Q: The target is an RNA-binding protein from unclassified Planctomycetota: MVADGMPRSISTLRDAVASFMEISGLSRQSLQDQVSRVWCELVGEDTAKNTRVSRTIRRGVLRVEVNSPTLLAELDGFRKADILHGLQERIKRKHIEGIRFKLGTGF

The starting binder is a nanobody: QVQLQESGGGLVQAGGSLRLSCAKSGRTSSMSSTGWFRQAPGKEREFVAAIHETFGTKNYADSVKGRFTILRDKGMNTAYLQMNSLEPEDTAVYYCAATKPITLLTPPSPFWGQGTQVTVSS

Folding the sequences together gives this model.
Amino acid sequence: MVADGMPRSISTLRDAVASFMEISGLSRQSLQDQVSRVWCELVGEDTAKNTRVSRTIRRGVLRVEVNSPTLLAELDGFRKADILHGLQERIKRKHIEGIRFKLGTGF
Amino acid sequence: QVQLQESGGGLVQAGGSLRLSCAKSGRTSSMSSTGWFRQAPGKEREFVAAIHETFGTKNYADSVKGRFTILRDKGMNTAYLQMNSLEPEDTAVYYCAATKPITLLTPPSPFWGQGTQVTVSS
Repeated sequence: MVADGMPRSISTLRDAVASFMEISGLSRQSLQDQVSRVWCELVGEDTAKNTRVSRTIRRGVLRVEVNSPTLLAELDGFRKADILHGLQERIKRKHIEGIRFKLGTGF
Repeated sequence: QVQLQESGGGLVQAGGSLRLSCAKSGRTSSMSSTGWFRQAPGKEREFVAAIHETFGTKNYADSVKGRFTILRDKGMNTAYLQMNSLEPEDTAVYYCAATKPITLLTPPSPFWGQGTQVTVSS
């Protein structure tokens, strides 16, 4: 009997799938896809095209490169708090406490 | 719908001061952030200053830190930009901008005012 109300065989399979995904890197890739999608929803397609979101979240901080100094200042100074709140609302499986912007090149 | 009206622009000598006002009208409840942007001829619009309506956090572009102060009325219908130690490089049309909280159904677009000209002469 499974303590969380799931049948034992289903709970064990869920754990095995989670372990496999973590070991193979599939879980990390799926999180990256979710973050990229949510980013685009929060900032819009035109803004998303001029940004590059890091593949990893380190110590709760999402890093974002921005290819325009004017857009970087807008995101960092005007939009950041609302975007962070939106990320936290839509992405529950990972702790996100901040966003760090820097200028990027080559895109 | 929210309408923004800037005022307080004009001609001032370098080293002088101006205070811009942004009056908000219409459906102004639940605003998220209010801020100022500026655009000089032939240049992109750039961020100047913002205040978050809920958290009270203020942010400034590096080029104006220590010289400009964003302020708001307690009623949260008017925002101000106090501009001190003005330089010719501050010459631009200044725009007030405001946002509502981001939702799944709302495009992430600010509301914009019509702009007010600030000219700083040498």

How does it sit?

A: Its framework residues Phe37 and Phe47 and all three CDR loops gather around Phe78 on a target helix. Binder Ser32 and His52 hydrogen-bond to target Asp82. Numbering is sequential along each chain, not an antibody scheme. All structures and binding effects here are computed rather than measured.

Q: In the binder's CDR3, Thr99 touches target Phe78, and Leu104 target Arg90. Could p.Thr99Tyr with p.Leu104Asn give a tighter hold?

A: No, a looser hold is predicted. Tyr99 adds target Arg79, but Asn104 makes no lasting contact. Tyrosine's bulk or leucine's loss may be responsible. The start remains the template, the design that receives the next mutations.

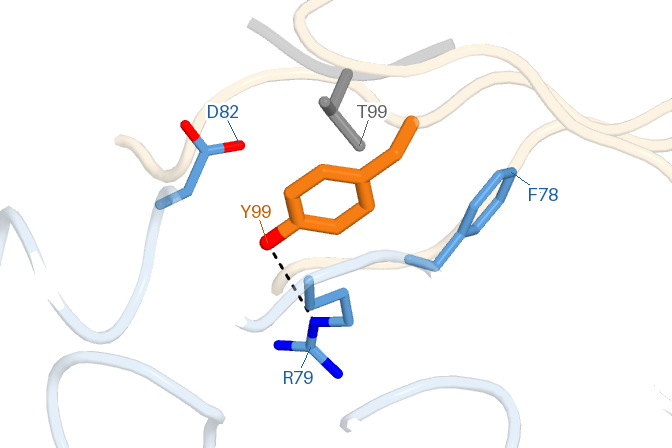
p.Thr99Tyr (old side chain gray, new orange) beside target Phe78, Arg79 and Asp82 (blue). Each close-up shows one of several predicted models, with close polar atoms joined by dashes; the text counts only contacts that most of the models share.

Q: CDR2's Phe55 rests on target Ala81, and CDR3's Pro110 on target Phe78. Is p.Phe55Tyr with p.Pro110Gln worth it?

A: Probably, yes. A gain is predicted, and this variant becomes the template. Tyr55 has no steady partner and Gln110 only grazes target Glu74, Phe78 and Arg79, so these contacts don't explain the gain.

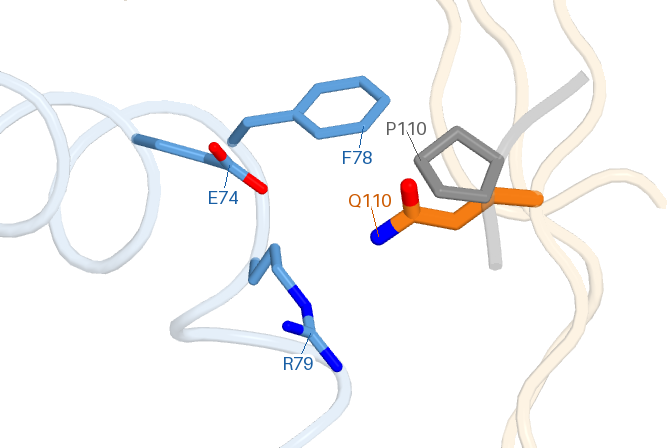
p.Pro110Gln beside target Glu74, Phe78 and Arg79.

Q: CDR2's His52 now grazes target Ala81, while CDR3's Ile102 lies against target Leu42 and Asp82. Which direction does binding move with p.His52Gly and p.Ile102Arg?

A: Steeply downward in the prediction, with no reliable placement. Glycine may loosen CDR2, or arginine may suit the hydrophobic target Leu42 poorly.

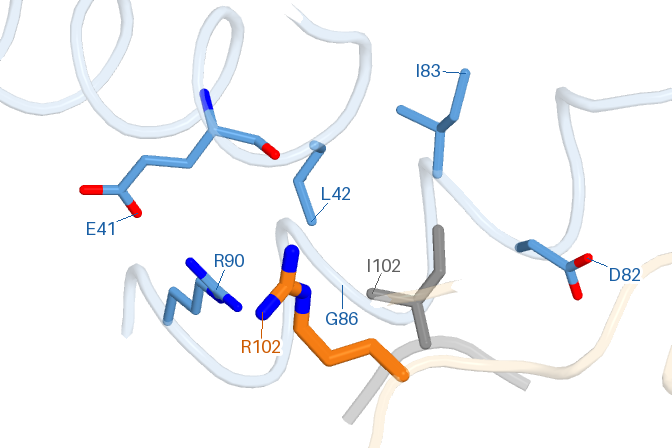
p.Ile102Arg overlaid on the template's pose, near target Leu42, Asp82 and Ile83.

Q: CDR1's Gly35 skims target Phe78, and Leu104 meets target Glu89 and Arg90. Are p.Gly35Asp and p.Leu104His expected to increase affinity?

A: No, a large decrease is expected, and the binder's position becomes uncertain. Burying a charge beside the target's aromatic ring is a plausible cause.

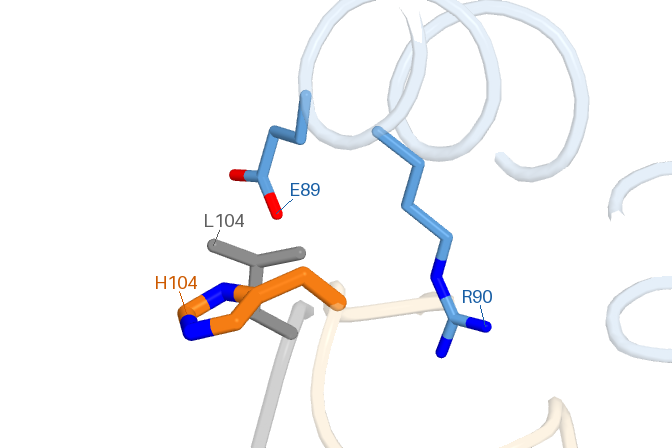
p.Leu104His overlaid on the template's pose, near target Glu89 and Arg90.

Q: CDR1's Ser33 and CDR3's Thr99 touch target Phe78, and Thr99 now hydrogen-bonds to target Asp82. Do p.Ser33Thr and p.Thr99Leu do anything to binding?

A: Yes, they strengthen predicted binding, and both join the template. Each still touches target Phe78, while Leu99 trades the hydrogen bond for contact with target Arg79. The added carbon probably encloses the ring better.

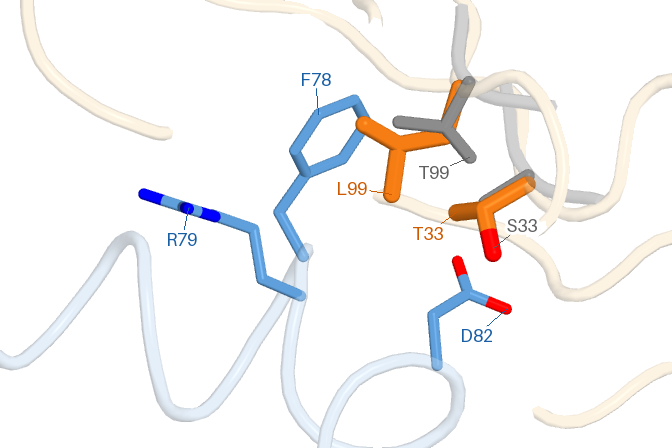
p.Thr99Leu and p.Ser33Thr beside target Phe78, Arg79 and Asp82.

Q: CDR1's Ser32 hydrogen-bonds to target Asp82, and CDR3's Pro108 touches target Leu42. Briefly, how do p.Ser32Tyr and p.Pro108Lys change binding?

A: They erode modelled binding. Tyr32 lies against target Asp82 and His85 without the hydrogen bond, and Lys108 finds no steady partner. Either loss could matter.

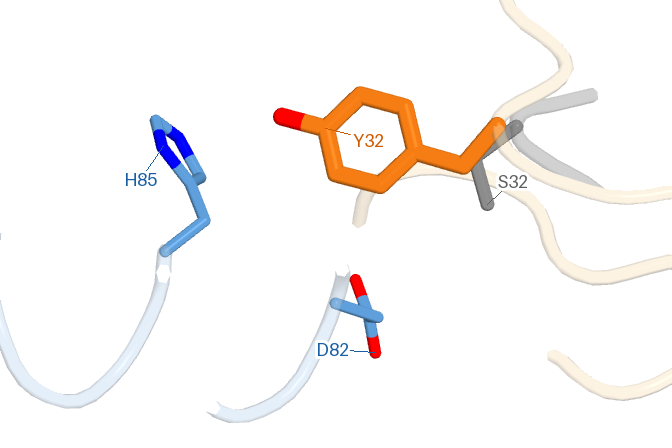
p.Ser32Tyr beside target Asp82 and His85.

Q: With Ser32 bonded to target Asp82 and Leu104 against target Glu89 and Arg90, could p.Ser32Val and p.Leu104Ile tighten the hold?

A: No, the computed hold is looser, despite new hydrogen bonds elsewhere. Val32 touches target Asp82, and Ile104 only brushes target Arg90. Losing serine's hydroxyl may again contribute.

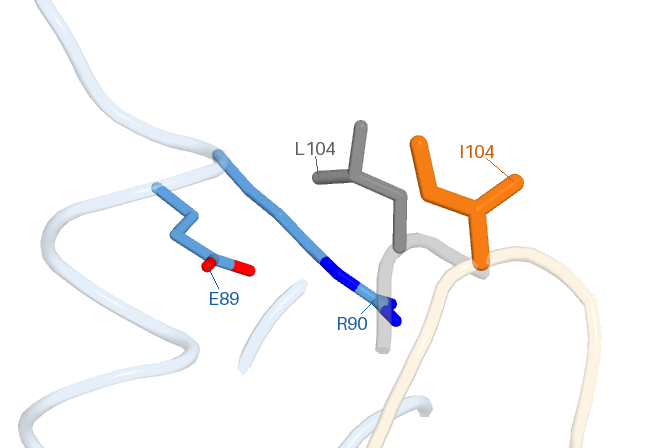
p.Leu104Ile beside target Glu89 and Arg90.

Q: Gly35 grazes target Phe78, and Gln110 brushes target Glu74, Phe78 and Arg79. Is p.Gly35Leu with p.Gln110Arg worthwhile?

A: Probably not. Binding is predicted to fall sharply, with no dependable pose. Binder position 35 may lack room for a large side chain.

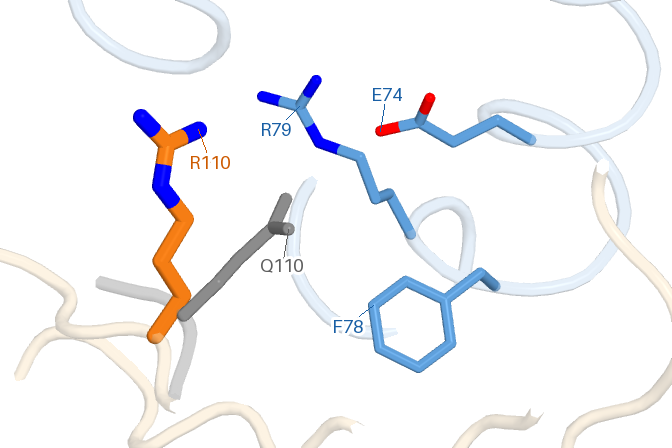
p.Gln110Arg overlaid on the template's pose, near target Glu74, Phe78 and Arg79.

Q: In CDR3, Ala98 skims target Phe78, while Leu99 contacts target Phe78 and Arg79. Which way does binding move with p.Ala98Ser and p.Leu99Phe?

A: Far downward, by prediction. Ser98 still skims the ring and Phe99 adds target Asp82, but binder Ile102 and Leu104 each lose a partner. The bulkier residue may displace the loop.

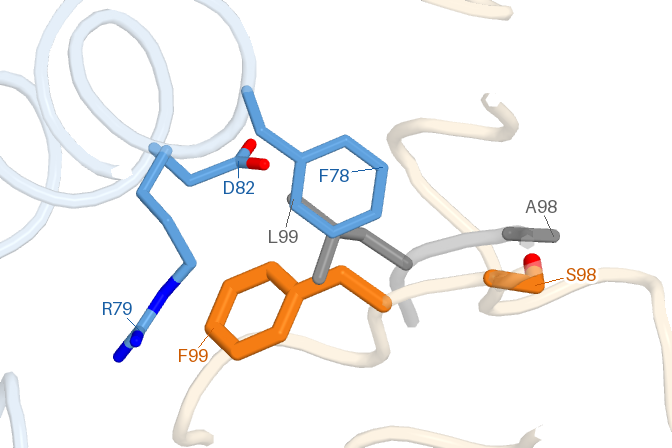
p.Leu99Phe and p.Ala98Ser beside target Phe78, Arg79 and Asp82.

Q: CDR2's Ala50 sits against target Phe78, and CDR3's Leu105 has no steady contact. Should p.Ala50Lys and p.Leu105Ile increase affinity?

A: No, a large decrease is expected, without a trustworthy pose. A long, charged lysine probably cannot fit where alanine meets the ring.

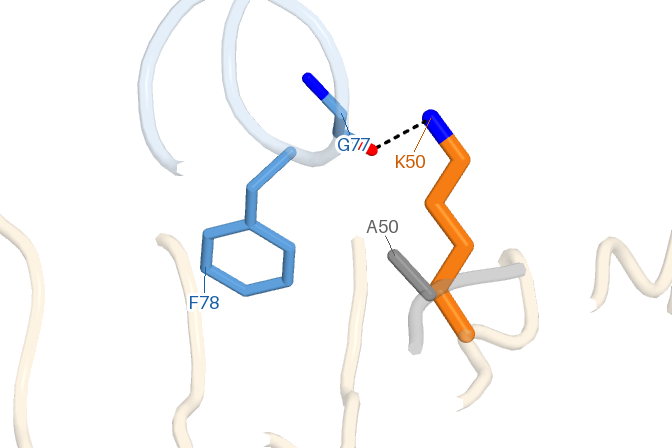
p.Ala50Lys beside target Gly77 and Phe78.

Q: CDR2's Asn59 hydrogen-bonds to the backbone of target Gly77, while CDR3's Pro107 lacks a regular partner. Do p.Asn59Tyr and p.Pro107Gly affect binding at all?

A: Yes, they greatly weaken predicted binding. Tyr59 touches target Gly77 without the bond, and Gly107 stays unengaged. The missing bond or a floppier loop could explain it.

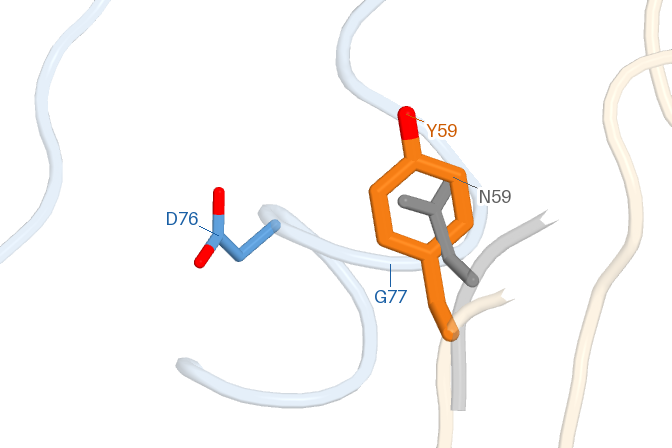
p.Asn59Tyr beside target Asp76 and Gly77.

Q: Binder Ile102 and Pro108 share target Leu42, and Ile102 also meets target Asp82. In short, what do p.Ile102Leu and p.Pro108Glu do?

A: They leave computed binding about as is, so the template stays. Leu102 keeps target Leu42. Glu108 forms a salt bridge with target Arg79 but sits near the like-charged target Asp82, which may cancel the benefit.

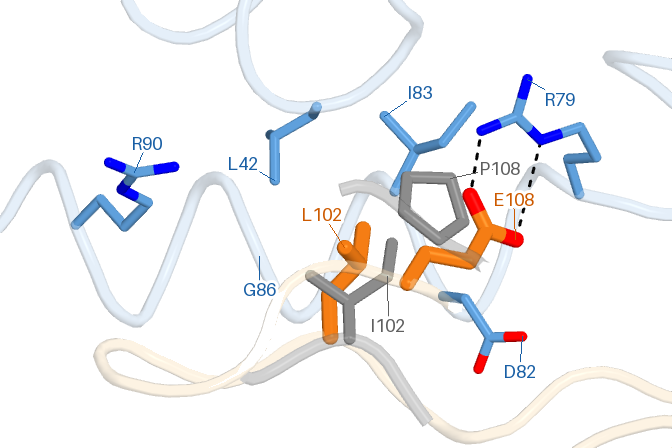
p.Ile102Leu and p.Pro108Glu beside target Leu42, Arg79 and Asp82.

Q: In CDR3, Thr103's backbone hydrogen-bonds to target Arg90, and Pro107 is unengaged. Could p.Thr103Pro and p.Pro107Arg give a tighter hold?

A: Yes, a tighter hold is predicted, and both enter the template. Pro103 has no steady contact and its neighbours lose some, but Arg107 bonds to target Glu41's backbone and lies along target Leu42, Val43 and Gly44. That new anchor probably outweighs the losses.

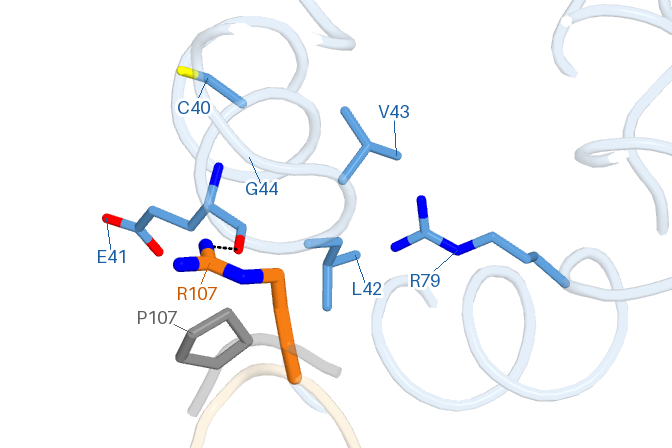
p.Pro107Arg beside target Glu41, Leu42, Val43 and Gly44.

Q: Arg107 holds that stretch, and CDR1's Thr34 grazes target Phe78. Is p.Thr34Glu with p.Arg107Lys worth it?

A: Probably not, as binding is predicted to fall. Glu34 still grazes the ring, but Lys107 loses the anchor, suggesting that positive charge alone is insufficient.

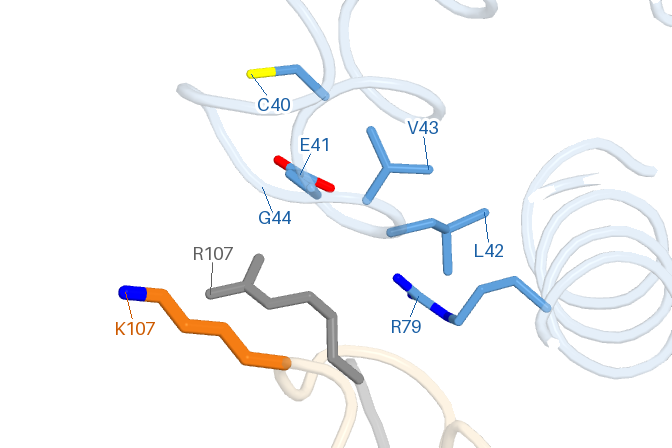
p.Arg107Lys beside target Glu41, Leu42, Val43 and Gly44.

Q: Leu99 contacts target Phe78 and Arg79, and Gln110 brushes target Glu74 and Phe78. Where does binding go with p.Leu99Pro and p.Gln110Thr?

A: Sharply downward, as modelled. Both touch target Phe78, Pro99 meets target Asp82 and Thr110 bonds to target Arg79, but the binder shifts, and its Asn59 and Arg107 lose their hydrogen bonds. Proline may distort CDR3.

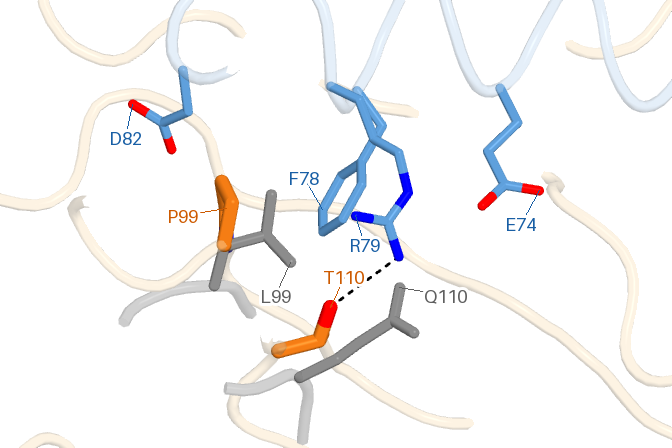
p.Leu99Pro and p.Gln110Thr beside target Glu74, Phe78, Arg79 and Asp82.

Q: In CDR3, Ala97 rests on target Phe78 and Pro101 skims target Asp82. Are p.Ala97Pro and p.Pro101Thr expected to raise affinity?

A: No, a large decrease is expected. Neither keeps a steady contact, the binder moves, and its Arg107 anchor is lost. Relocating a proline likely reshapes the loop.

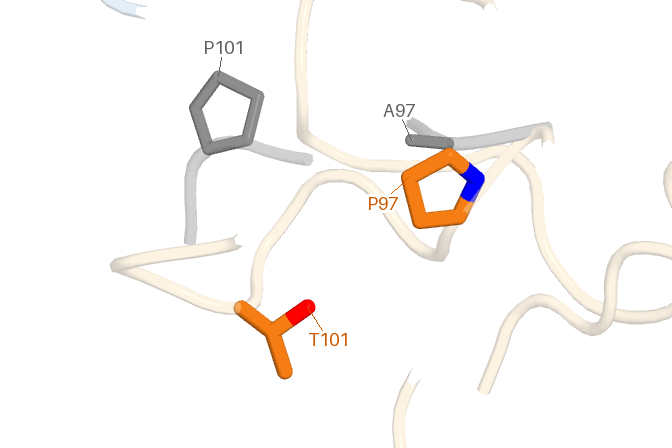
p.Pro101Thr and p.Ala97Pro, with the template overlaid on the new pose.

Q: Gly35 grazes target Phe78, and Arg107 spans target Glu41 to Gly44. Do p.Gly35Arg and p.Arg107Leu change binding at all?

A: Yes, predicted binding weakens greatly, and no convincing placement emerges. Crowding at the ring and removal of the anchor could both contribute.

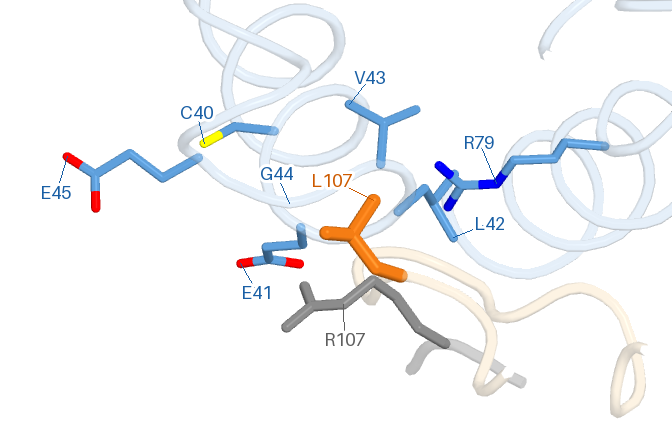
p.Arg107Leu overlaid on the template's pose, near target Glu41 to Gly44.

Q: His52 lightly touches target Ala81, and Gln110 target Glu74 and Phe78. Briefly, how do p.His52Ser and p.Gln110Ile change binding?

A: They severely erode computed binding. Ser52 is unengaged and Ile110 settles against target Phe78, while binder Arg107 loses its hydrogen bond. A branched residue at 110 may reposition CDR3.

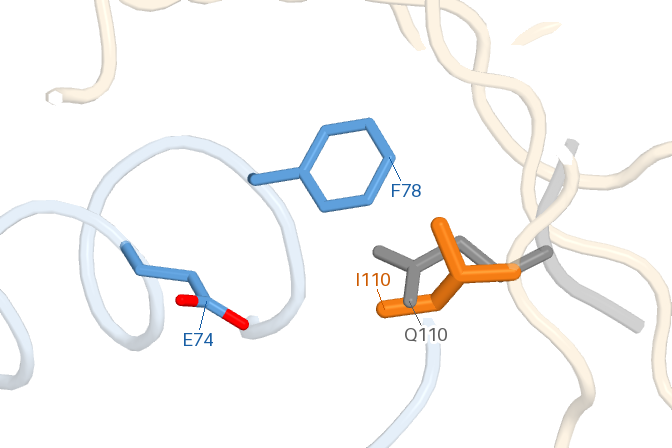
p.Gln110Ile beside target Glu74 and Phe78.

Q: CDR3's Thr106 touches target Glu41 and Leu42 and hydrogen-bonds to target Arg90, while Gln110 skims target Glu74 and Phe78. Could p.Thr106Asp and p.Gln110Val tighten the hold?

A: No, a much looser hold is predicted. Val110 meets target Phe78, but Asp106 disengages and binder Arg107 loses its anchor. Target Glu41 may repel the aspartate, or branching at 110 may again disturb the loop.

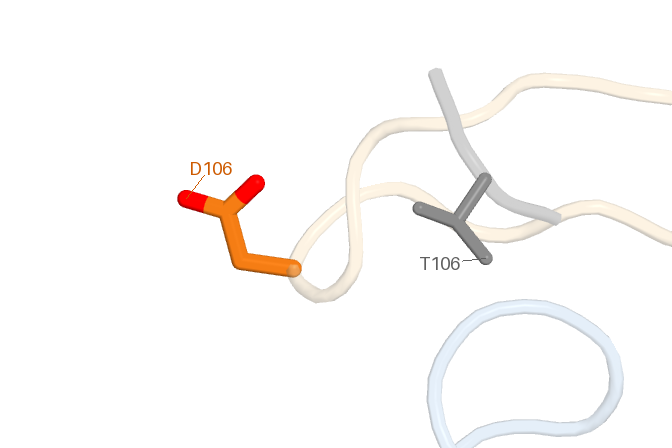
p.Thr106Asp, with the template overlaid on the new pose.

Q: Which design comes out best overall?

A: The one carrying p.Ser33Thr, p.Phe55Tyr, p.Thr99Leu, p.Thr103Pro, p.Pro107Arg and p.Pro110Gln. Its predicted binding is far better than the start's, and its interface is confidently modelled.

Its sequence is: QVQLQESGGGLVQAGGSLRLSCAKSGRTSSMSTTGWFRQAPGKEREFVAAIHETYGTKNYADSVKGRFTILRDKGMNTAYLQMNSLEPEDTAVYYCAALKPIPLLTRPSQFWGQGTQVTVSS

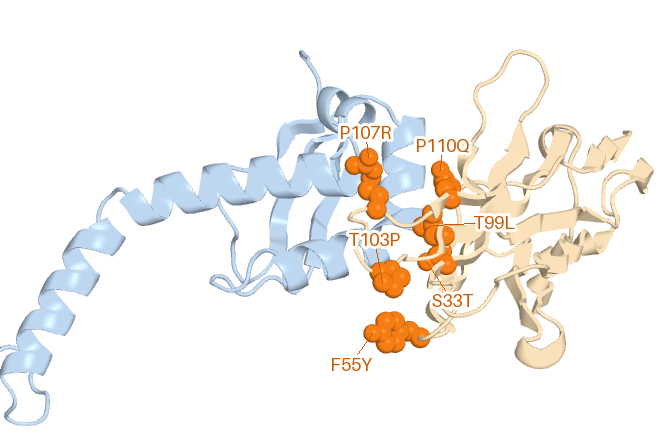
The final complex, with the target pale blue, the binder pale orange and mutated side chains as orange spheres.

Q: What does this target want from a binder?

A: Mutations come in pairs here, so individual roles are inferred. The predictions favor a snug pocket around target Phe78, built from the binder's aromatic Phe37 and Phe47, small Gly35, Ala50 and Ala97, and medium-sized Thr33 and Leu99. They also favor hydrogen bonds around its rim: binder Ser32 to target Asp82, Asn59 to target Gly77's backbone, Thr106 to target Arg90, and Arg107 to target Glu41's backbone.

They disfavor variants with bulk or charge at binder positions 35 and 50, aromatics at 99, proline at 97 or 99, smaller residues replacing His52, or branched ones replacing Gln110. Extra contact with target Phe78 appears not to pay when the surrounding anchors are lost.